# Reading a minibinder's interface with a bacterial HPt domain

The starting design is an 86-residue minibinder that rests its second and fourth helices against the target, a bacterial HPt domain-containing protein.

Target sequence: MEFSKEDMMEIMAVFKAESAENLAVLTDKMKEIEKNPTNPAAIELLHRTSHSMKGAARMLGLTPIEEIGRLLEDGFKAAKEGRPVLNANTIAIINEAVHSVGMLIEKLSTEGTMDGIDITAIQKKLEQFK

Starting design: MSARETVKEILIEELNLDPDDEEEREFLELMLQLQKVPIDDLEESGKITREDFLEAFEYEFRTSPVFALAVEKAFRALDEIRRRKQ

Predicted structure:
């Protein structure tokens, strides 16, 4: 069984709105991390938001977004556990990853596909965030 | 038994699904796809009971609008399948 075309359009509209909110939270909290990279409340929210973004993408089979979400979730979990994974280099990588997800969602919204955006480079950079 | 197999059995029992009916099998697979996050959470915790699944499902349903919408549409589709068979 697959969702109807109309139902899938509705689900994708809600996903886009939910993702825009999640990206806004990630962007905003990364500004706090730049000032205080050990802020436990900011790290907790970054971790939960990454988890939610991964989950929504996984449910819908949106593999590139799921992969970036997973890598962000893993890194923020490590930060939450006290590992010193947040520094100027990894903060820049995280901000690039958030931007990449935004581009993926925009392409999906306007073209119906994420094809043509290669996430290999940002995936490799995110390996440093562990 | 894996968390996925446990959730599959719960869904078959709770919804009285017929695994020999192609449309109800397809619904079961759709529900398992939608619940990958609650299933993964149960697998990681190692606590795979009916109550654990219902708690994880309820949490996701309350906290993810896209999950709640997708699940509601899936249940509506099952109701339509069964109405056609009556």
């Amino acid at each position: 069984m697959e969702f109807s075309k109309e139902d899938m359009m509705e689900i994708m509209a809600v996903f886009k709105a939910e993702s825009a909110e999640n990206l806004a939270v990630l962007t905003d909290k990364m500004k706090e991390i730049e000032k205080n990279p050990t802020n436990p409340a900011a790290i907790e929210l970054l971790h939960r938001t990454s988890h939610s973004m991964k989950g929504a993408a996984r449910m819908l089979g949106l593999t590139p977004i799921e992969e970036i979400g997973r890598l962000l979730e893993d890194g923020f979990k490590a930060a939450k556990e006290g590992r010193p994974v947040l520094n100027a280099n990894t903060i820049a990588i995280i901000n690039e990853a958030v931007h990449s997800v935004g581009m993926l969602i925009e392409k999906l919204s306007t073209e119906g596909t994420m094809d043509g955006i290669d996430i290999t480079a940002i995936q490799k950079k995110l390996e440093q965030f562990k | 038994m894996s968390a996925r197999e446990t959730v599959k059995e719960i869904l078959i029992e709770e919804l009285n699904l017929d695994p020999d009916d192609e449309e109800e099998r397809e619904f079961l697979e759709l529900m398992l796809q939608l619940q990958k996050v609650p299933i993964d959470d149960l697998e990681e915790s190692g606590k795979i009971t009916r109550e654990d699944f219902l708690e994880a499902f309820e949490y996701e349903f309350r906290t993810s609008p896209v999950f709640a919408l997708a699940v509601e549409k899936a249940f509506r589709a099952l109701d339509e399948i069964r109405r056609r068979k009556q």

Binder helix 2 runs from the target's M1 and F3 to its G55, R58 and M59. Helix 4 also covers target M1, F3 and M59, and lies along the target helix bearing D7, E10, I11, V14, F15 and E18.

All structures and outcomes here come from computational prediction, not from an assay. Each variant is compared with the baseline, the best design up to that point.

## Beside target F3 and M59

What happens with the aromatic substitutions Q33Y and A74F? Binder Q33 hydrogen-bonds to the backbone of target M59, and binder A74 sits against target F3.

Result: Predicted affinity falls sharply. No reliable bound arrangement emerges, so there are no new contacts to read. One or both rings may be too large for the space.

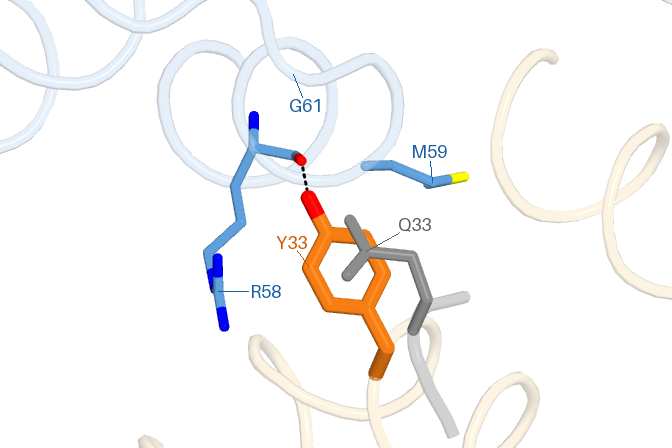
Q33Y near target R58, M59 and G61, with the old side chain gray, the new one orange and target residues blue. Each close-up shows one of several predicted models, with close polar atoms joined by dashes; the discussion ignores those that don't recur across predictions.

## Around target H51, R58 and E18

How does K36N fare? Binder K36 lies against target R58, placing two positive side chains together.

Result: The variant scores above the baseline and replaces it. The pose shifts, with N36 hydrogen-bonding to target H51 and touching target G55. Binder V37 leaves target G55, and binder D40 loses its salt bridge to target R58. The new hydrogen bonds may explain the gain, though so much moves that the cause is uncertain.

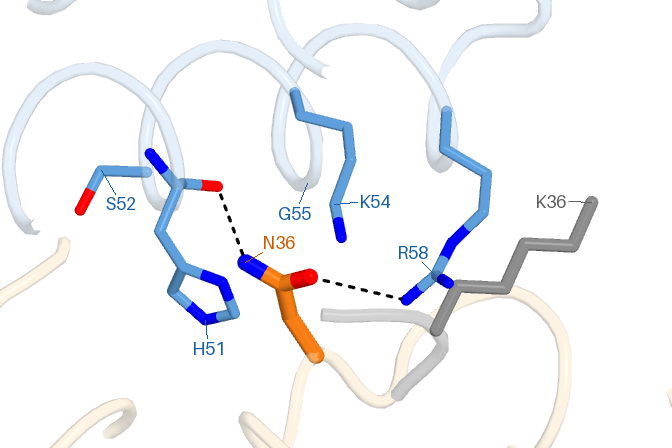
K36N with target H51, K54, G55 and R58, the old binder laid onto the new pose.

Can the polar substitutions V37Q and V66T replace two valines? Binder V37 now has no lasting target contact. Binder V66 nestles among target V14, F15, E18, A56 and M59, its backbone hydrogen-bonded to E18.

Result: The pair is predicted to strengthen binding, and both join the baseline. Q37 hydrogen-bonds to target H51 and the backbone of G55. T66, about the size of valine, still touches target F15 and M59 while adding hydrogen bonds to E18 and the F15 backbone. Binder N36 returns to target R58, and binder D40 regains its salt bridge. Both new side chains appear to find polar partners, so neither takes sole credit.

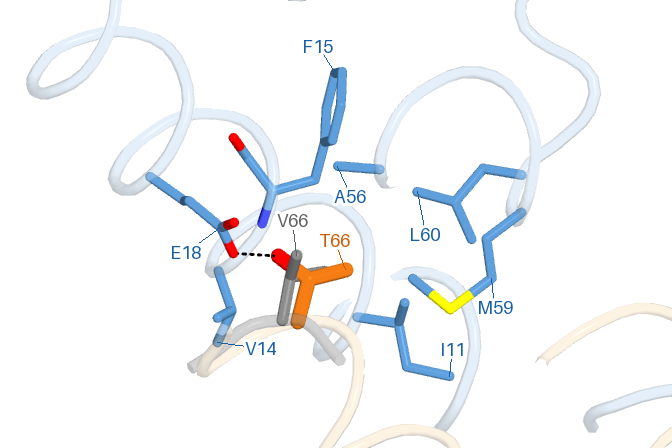
V66T among target V14, F15, E18, A56 and M59.

## The interface margins

What do E44Q and A74G do together? Binder E44 only grazes target K77, while binder A74 rests its methyl group on target F3.

Result: This variant underperforms in silico. Q44 holds no contact, and G74 hardly reaches target F3. Glycine removes packing and tends to destabilize helices, a plausible cause, although E44Q may contribute.

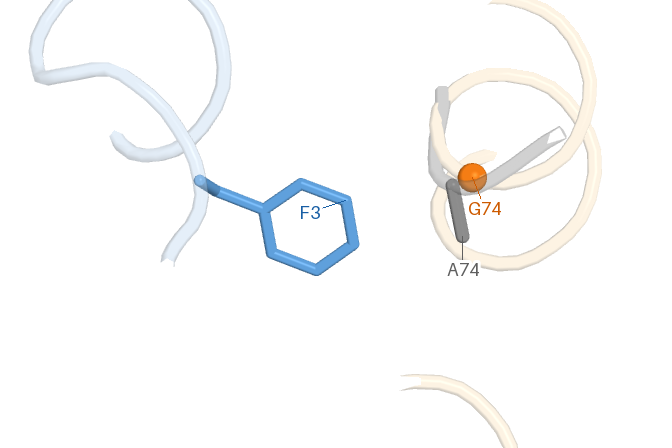
A74G beside target F3.

Would the longer side chains of D41M and P65K matter? Binder D41 hydrogen-bonds to target H51, and binder P65 leans on target E18.

Result: Predicted affinity is essentially unchanged, and the baseline stays. M41 packs against target H51, and K65 forms a salt bridge with target E21. However, binder S64 loses its hydrogen bond to target E18, as does binder T66 to the F15 backbone. Gains and losses may cancel.

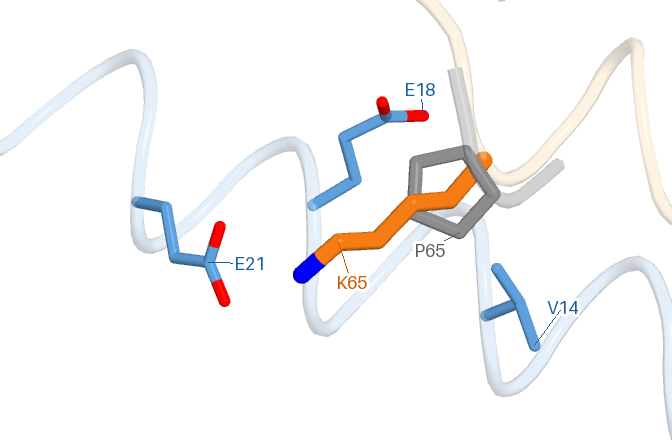
P65K near target V14, E18 and E21.

## Target G55 and the F15 pocket

What follows from Q37A and T66V? Binder Q37 hydrogen-bonds to target H51 and G55, and binder T66 to target F15 and E18.

Result: The variant scores below the baseline. A37 merely touches target G55, while V66 fills the pocket and keeps only its backbone bond to target E18. This supports a role for the polar side chains without showing which matters more.

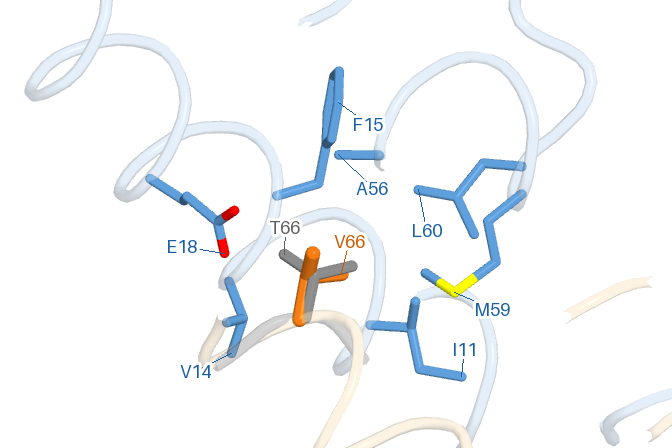
T66V among target V14, F15, E18 and M59.

## The target's N-terminus

How does E26Y sit here? Binder E26 lies against target M1 and hydrogen-bonds to its backbone.

Result: The substitution is predicted to weaken binding. Y26 still touches target M1 and bonds to the backbone of E2, but binder F27 and L30 lose M1, and binder A74 loses target F3. The ring probably nudges the target's N-terminus away from its hydrophobic seat.

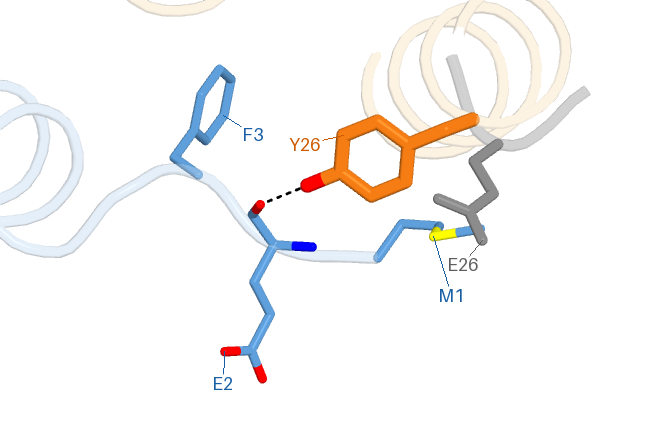
E26Y beside target M1, E2 and F3.

## Along the helix bearing target D7 and E18

What about the more hydrophobic E44W and T66L? Binder E44 brushes target K77, and binder T66 combines packing on target F15 and M59 with hydrogen bonds to F15 and E18.

Result: The variant scores far below the baseline. W44 remains peripheral. L66 reaches further, to target I11, V14, A56 and L60, but forms no hydrogen bonds, and binder S64 and P65 both lose target E18. Leucine seems to trade polar anchoring for bulk, though its effect is not separated from that of W44.

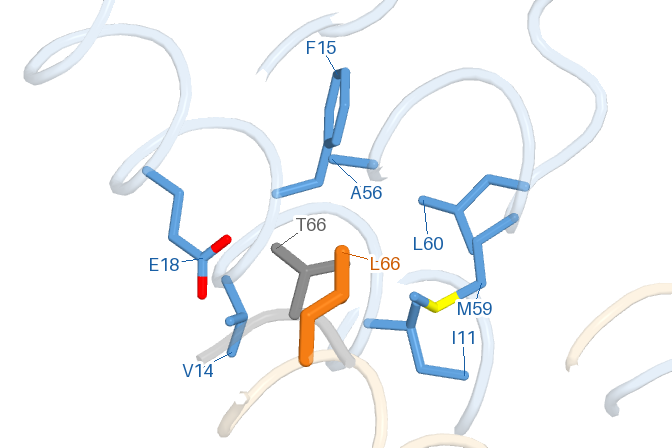
L66 replacing threonine in T66L, among target I11, V14, F15, A56, M59 and L60.

Where do D41Y and the charge reversal K73D lead? Binder D41 bonds to target H51. Binder K73 touches target F3 and I11 and forms salt bridges with D7 and E10.

Result: The pair is predicted to be harmless, but brings no gain and is not kept. Y41 has no stable contact, and D73 sits near the like charges of target D7 and E10. A new salt bridge from binder D40 to target K54 may compensate, but the contacts do not really explain this tolerance.

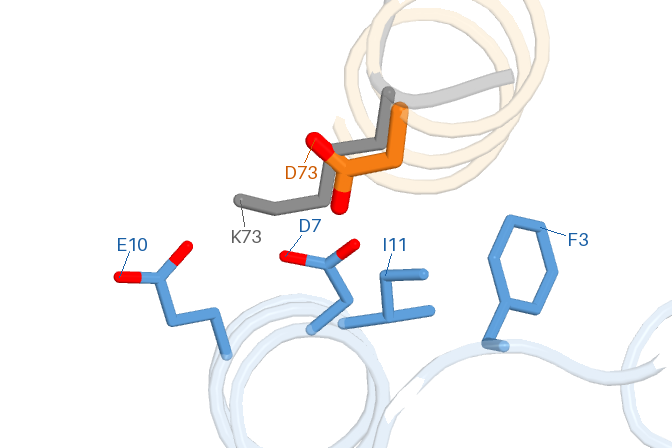
K73D facing target F3, D7, E10 and I11.

How do the amides of S64N and F67Q compare? Binder S64, in the loop before helix 4, hydrogen-bonds to target E18, and binder F67 lies on target M59.

Result: Predicted affinity falls. N64 only skims target E18, S52 and A56. Q67 still meets target M59, but binder A74 slips off target F3. The missing hydrogen bond or the less hydrophobic cover for methionine could be responsible.

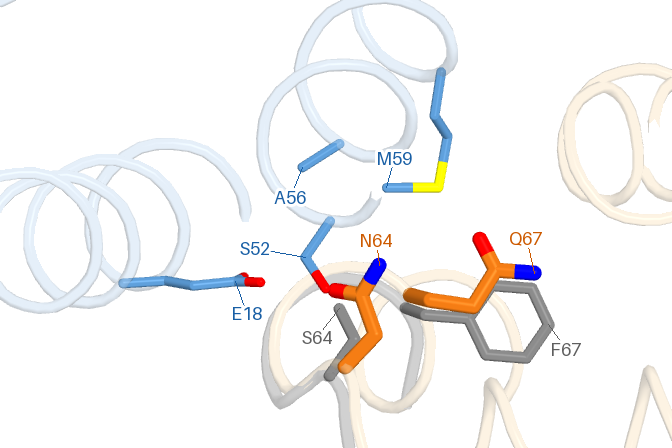
S64N and F67Q near target E18, S52, A56 and M59.

## Facing target R58

What is the effect of N36E with F61L? Binder N36 rests against target R58, while binder F61, in helix 3, has no regular target contact.

Result: The variant outperforms the baseline in silico, and both substitutions are carried forward. E36 adds a salt bridge to target R58, and L61 remains off the interface. Charge pairing is a tempting explanation, but L61 could also act through the binder's fold.

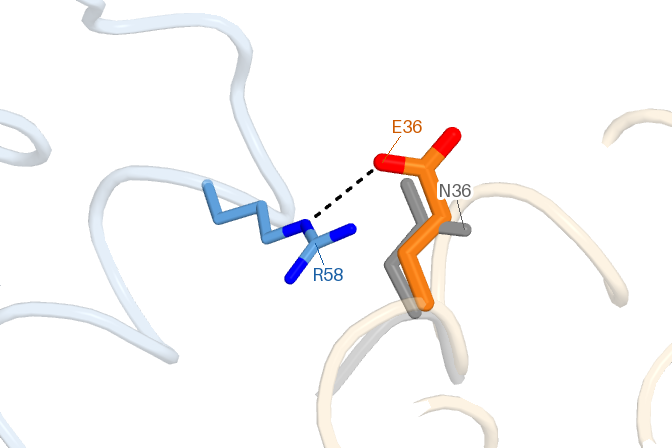
N36E beside target R58.

And if E36K is combined with I48G? Binder E36 is paired with target R58, and binder I48 is a loop residue with no persistent target contact.

Result: The variant scores about level with the baseline, which stands. K36 still lies against target R58 without the salt bridge, and G48 stays out of contact. Unless G48 offsets a loss, charge at position 36 matters less than the previous variant suggested.

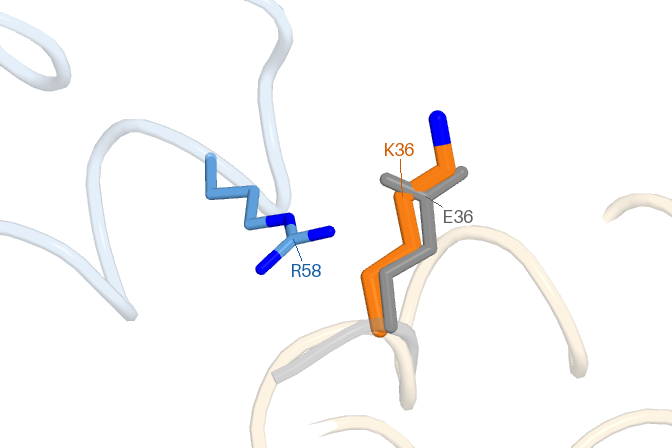
E36K beside target R58.

How do E36W and L69K fare? Binder E36 has its salt bridge to target R58, and binder L69 covers target E10, I11 and V14.

Result: Predicted affinity drops steeply. W36 touches target R58 without charge pairing, K69 keeps target I11 and V14 but loses E10, and binder D41 lets go of target H51. A bulky ring at 36, a charge against hydrophobic residues at 69, or both may be the problem.

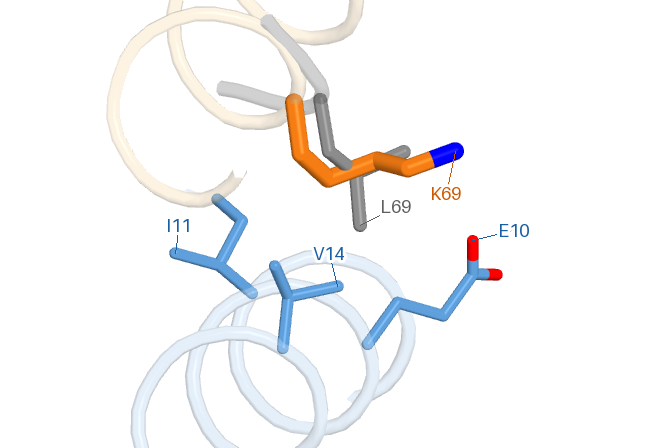
L69K near target E10, I11 and V14.

## From target M1 to M59

What comes of E26G and Q33I? Binder E26 and Q33 hydrogen-bond to the backbones of target M1 and M59, respectively.

Result: Predicted binding hardly changes, and the baseline is retained. G26 and I33 barely reach their former partners, so both hydrogen bonds look dispensable. This suggests that tyrosine at 26 suffered from its bulk rather than from losing glutamate's bond.

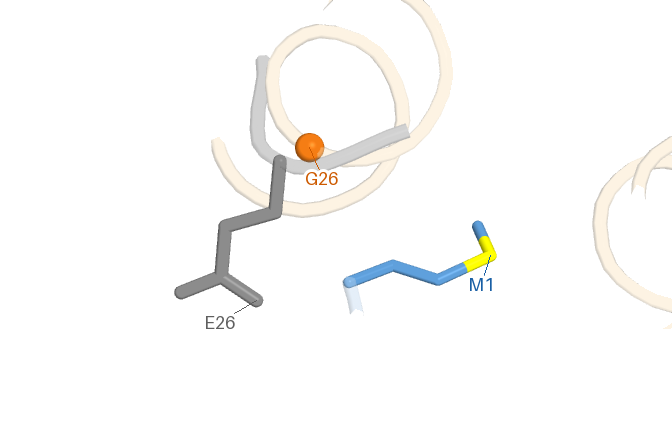
E26G beside target M1.

What do D41G and A77P bring? Binder D41, in helix 2, bonds to target H51, and binder A77, in helix 4, sits against target M1.

Result: The pair is predicted to be very harmful. G41 nearly loses target H51. P77 still touches target M1, but binder E26 loses its bond there, and binder Q37 loses one to target K54. Other replacements of D41 were tolerated in pairs, so disrupted helices seem a likelier cause than the missing aspartate, with proline the stronger suspect.

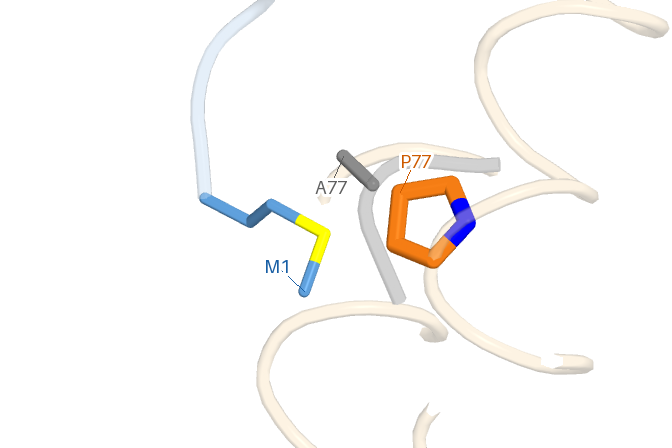
A77P beside target M1.

How does Q33I combine with E36W? Binder Q33 bonds to the backbone of target M59, and binder E36 pairs with target R58.

Result: Binding is predicted to weaken greatly. I33 scarcely meets target M59. W36 lies on target G55 and R58 and bonds to the G55 backbone, while binder Q37 loses target K54. Because Q33I was tolerated alongside E26G, and both W36 variants score poorly, suspicion falls on tryptophan crowding this site.

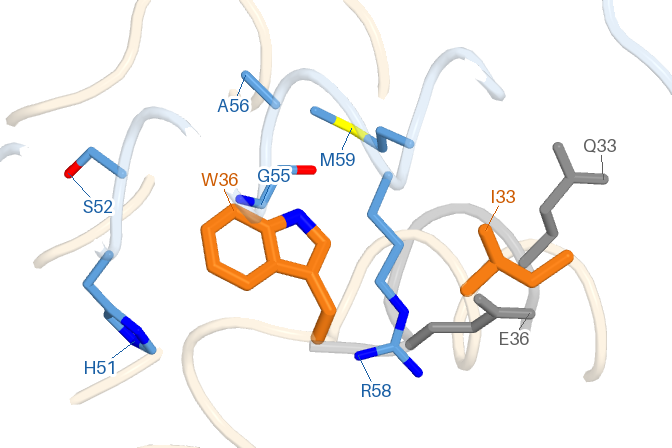
E36W and Q33I near target H51, G55, R58 and M59.

## What this target wants

The best design carries K36E, V37Q, F61L and V66T. It scores far above the start and has a confidently predicted interface.

Final design: MSARETVKEILIEELNLDPDDEEEREFLELMLQLQEQPIDDLEESGKITREDFLEAFEYELRTSPTFALAVEKAFRALDEIRRRKQ

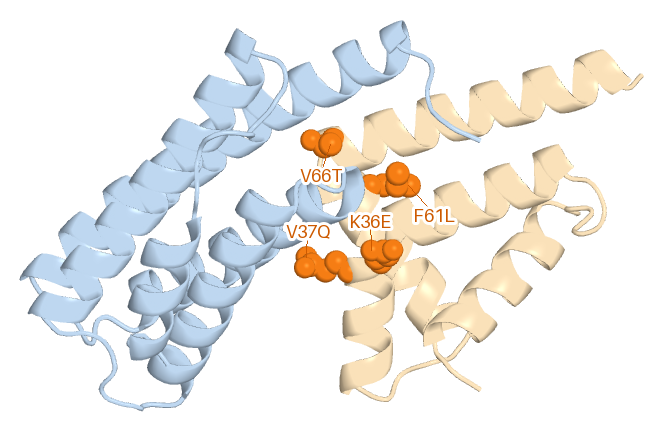
The whole final complex, with the target pale blue, the binder pale orange and side chains that differ from the start as orange spheres.

The predictions favor a hydrophobic center with well-placed polar groups. Binder F27, L30, L34, A70, A77 and I81 cradle target M1 and F3, while binder F67 covers target M59 and binder L69 covers target I11 and V14. Most of these were never varied, so their role is inferred from contacts.

The best-supported polar choice is the pairing of glutamine at binder 37, reaching target H51, K54 and G55, with threonine at 66, which fits against target F15 and bonds to E18. Serine at 64 appears to support that anchor. Target R58 pairs with binder E36 and D40, although lysine at 36 can be tolerated. Binder 41 and 73 look permissive, and the hydrogen bonds from 26 and 33 seem optional.

The predictions argue against tyrosine at binder 26 and tryptophan at 36. With less certainty, since each came with another substitution, they also disfavor aromatic rings at 33 or 74, leucine at 66, lysine at 69, glycine at 74 and proline at 77.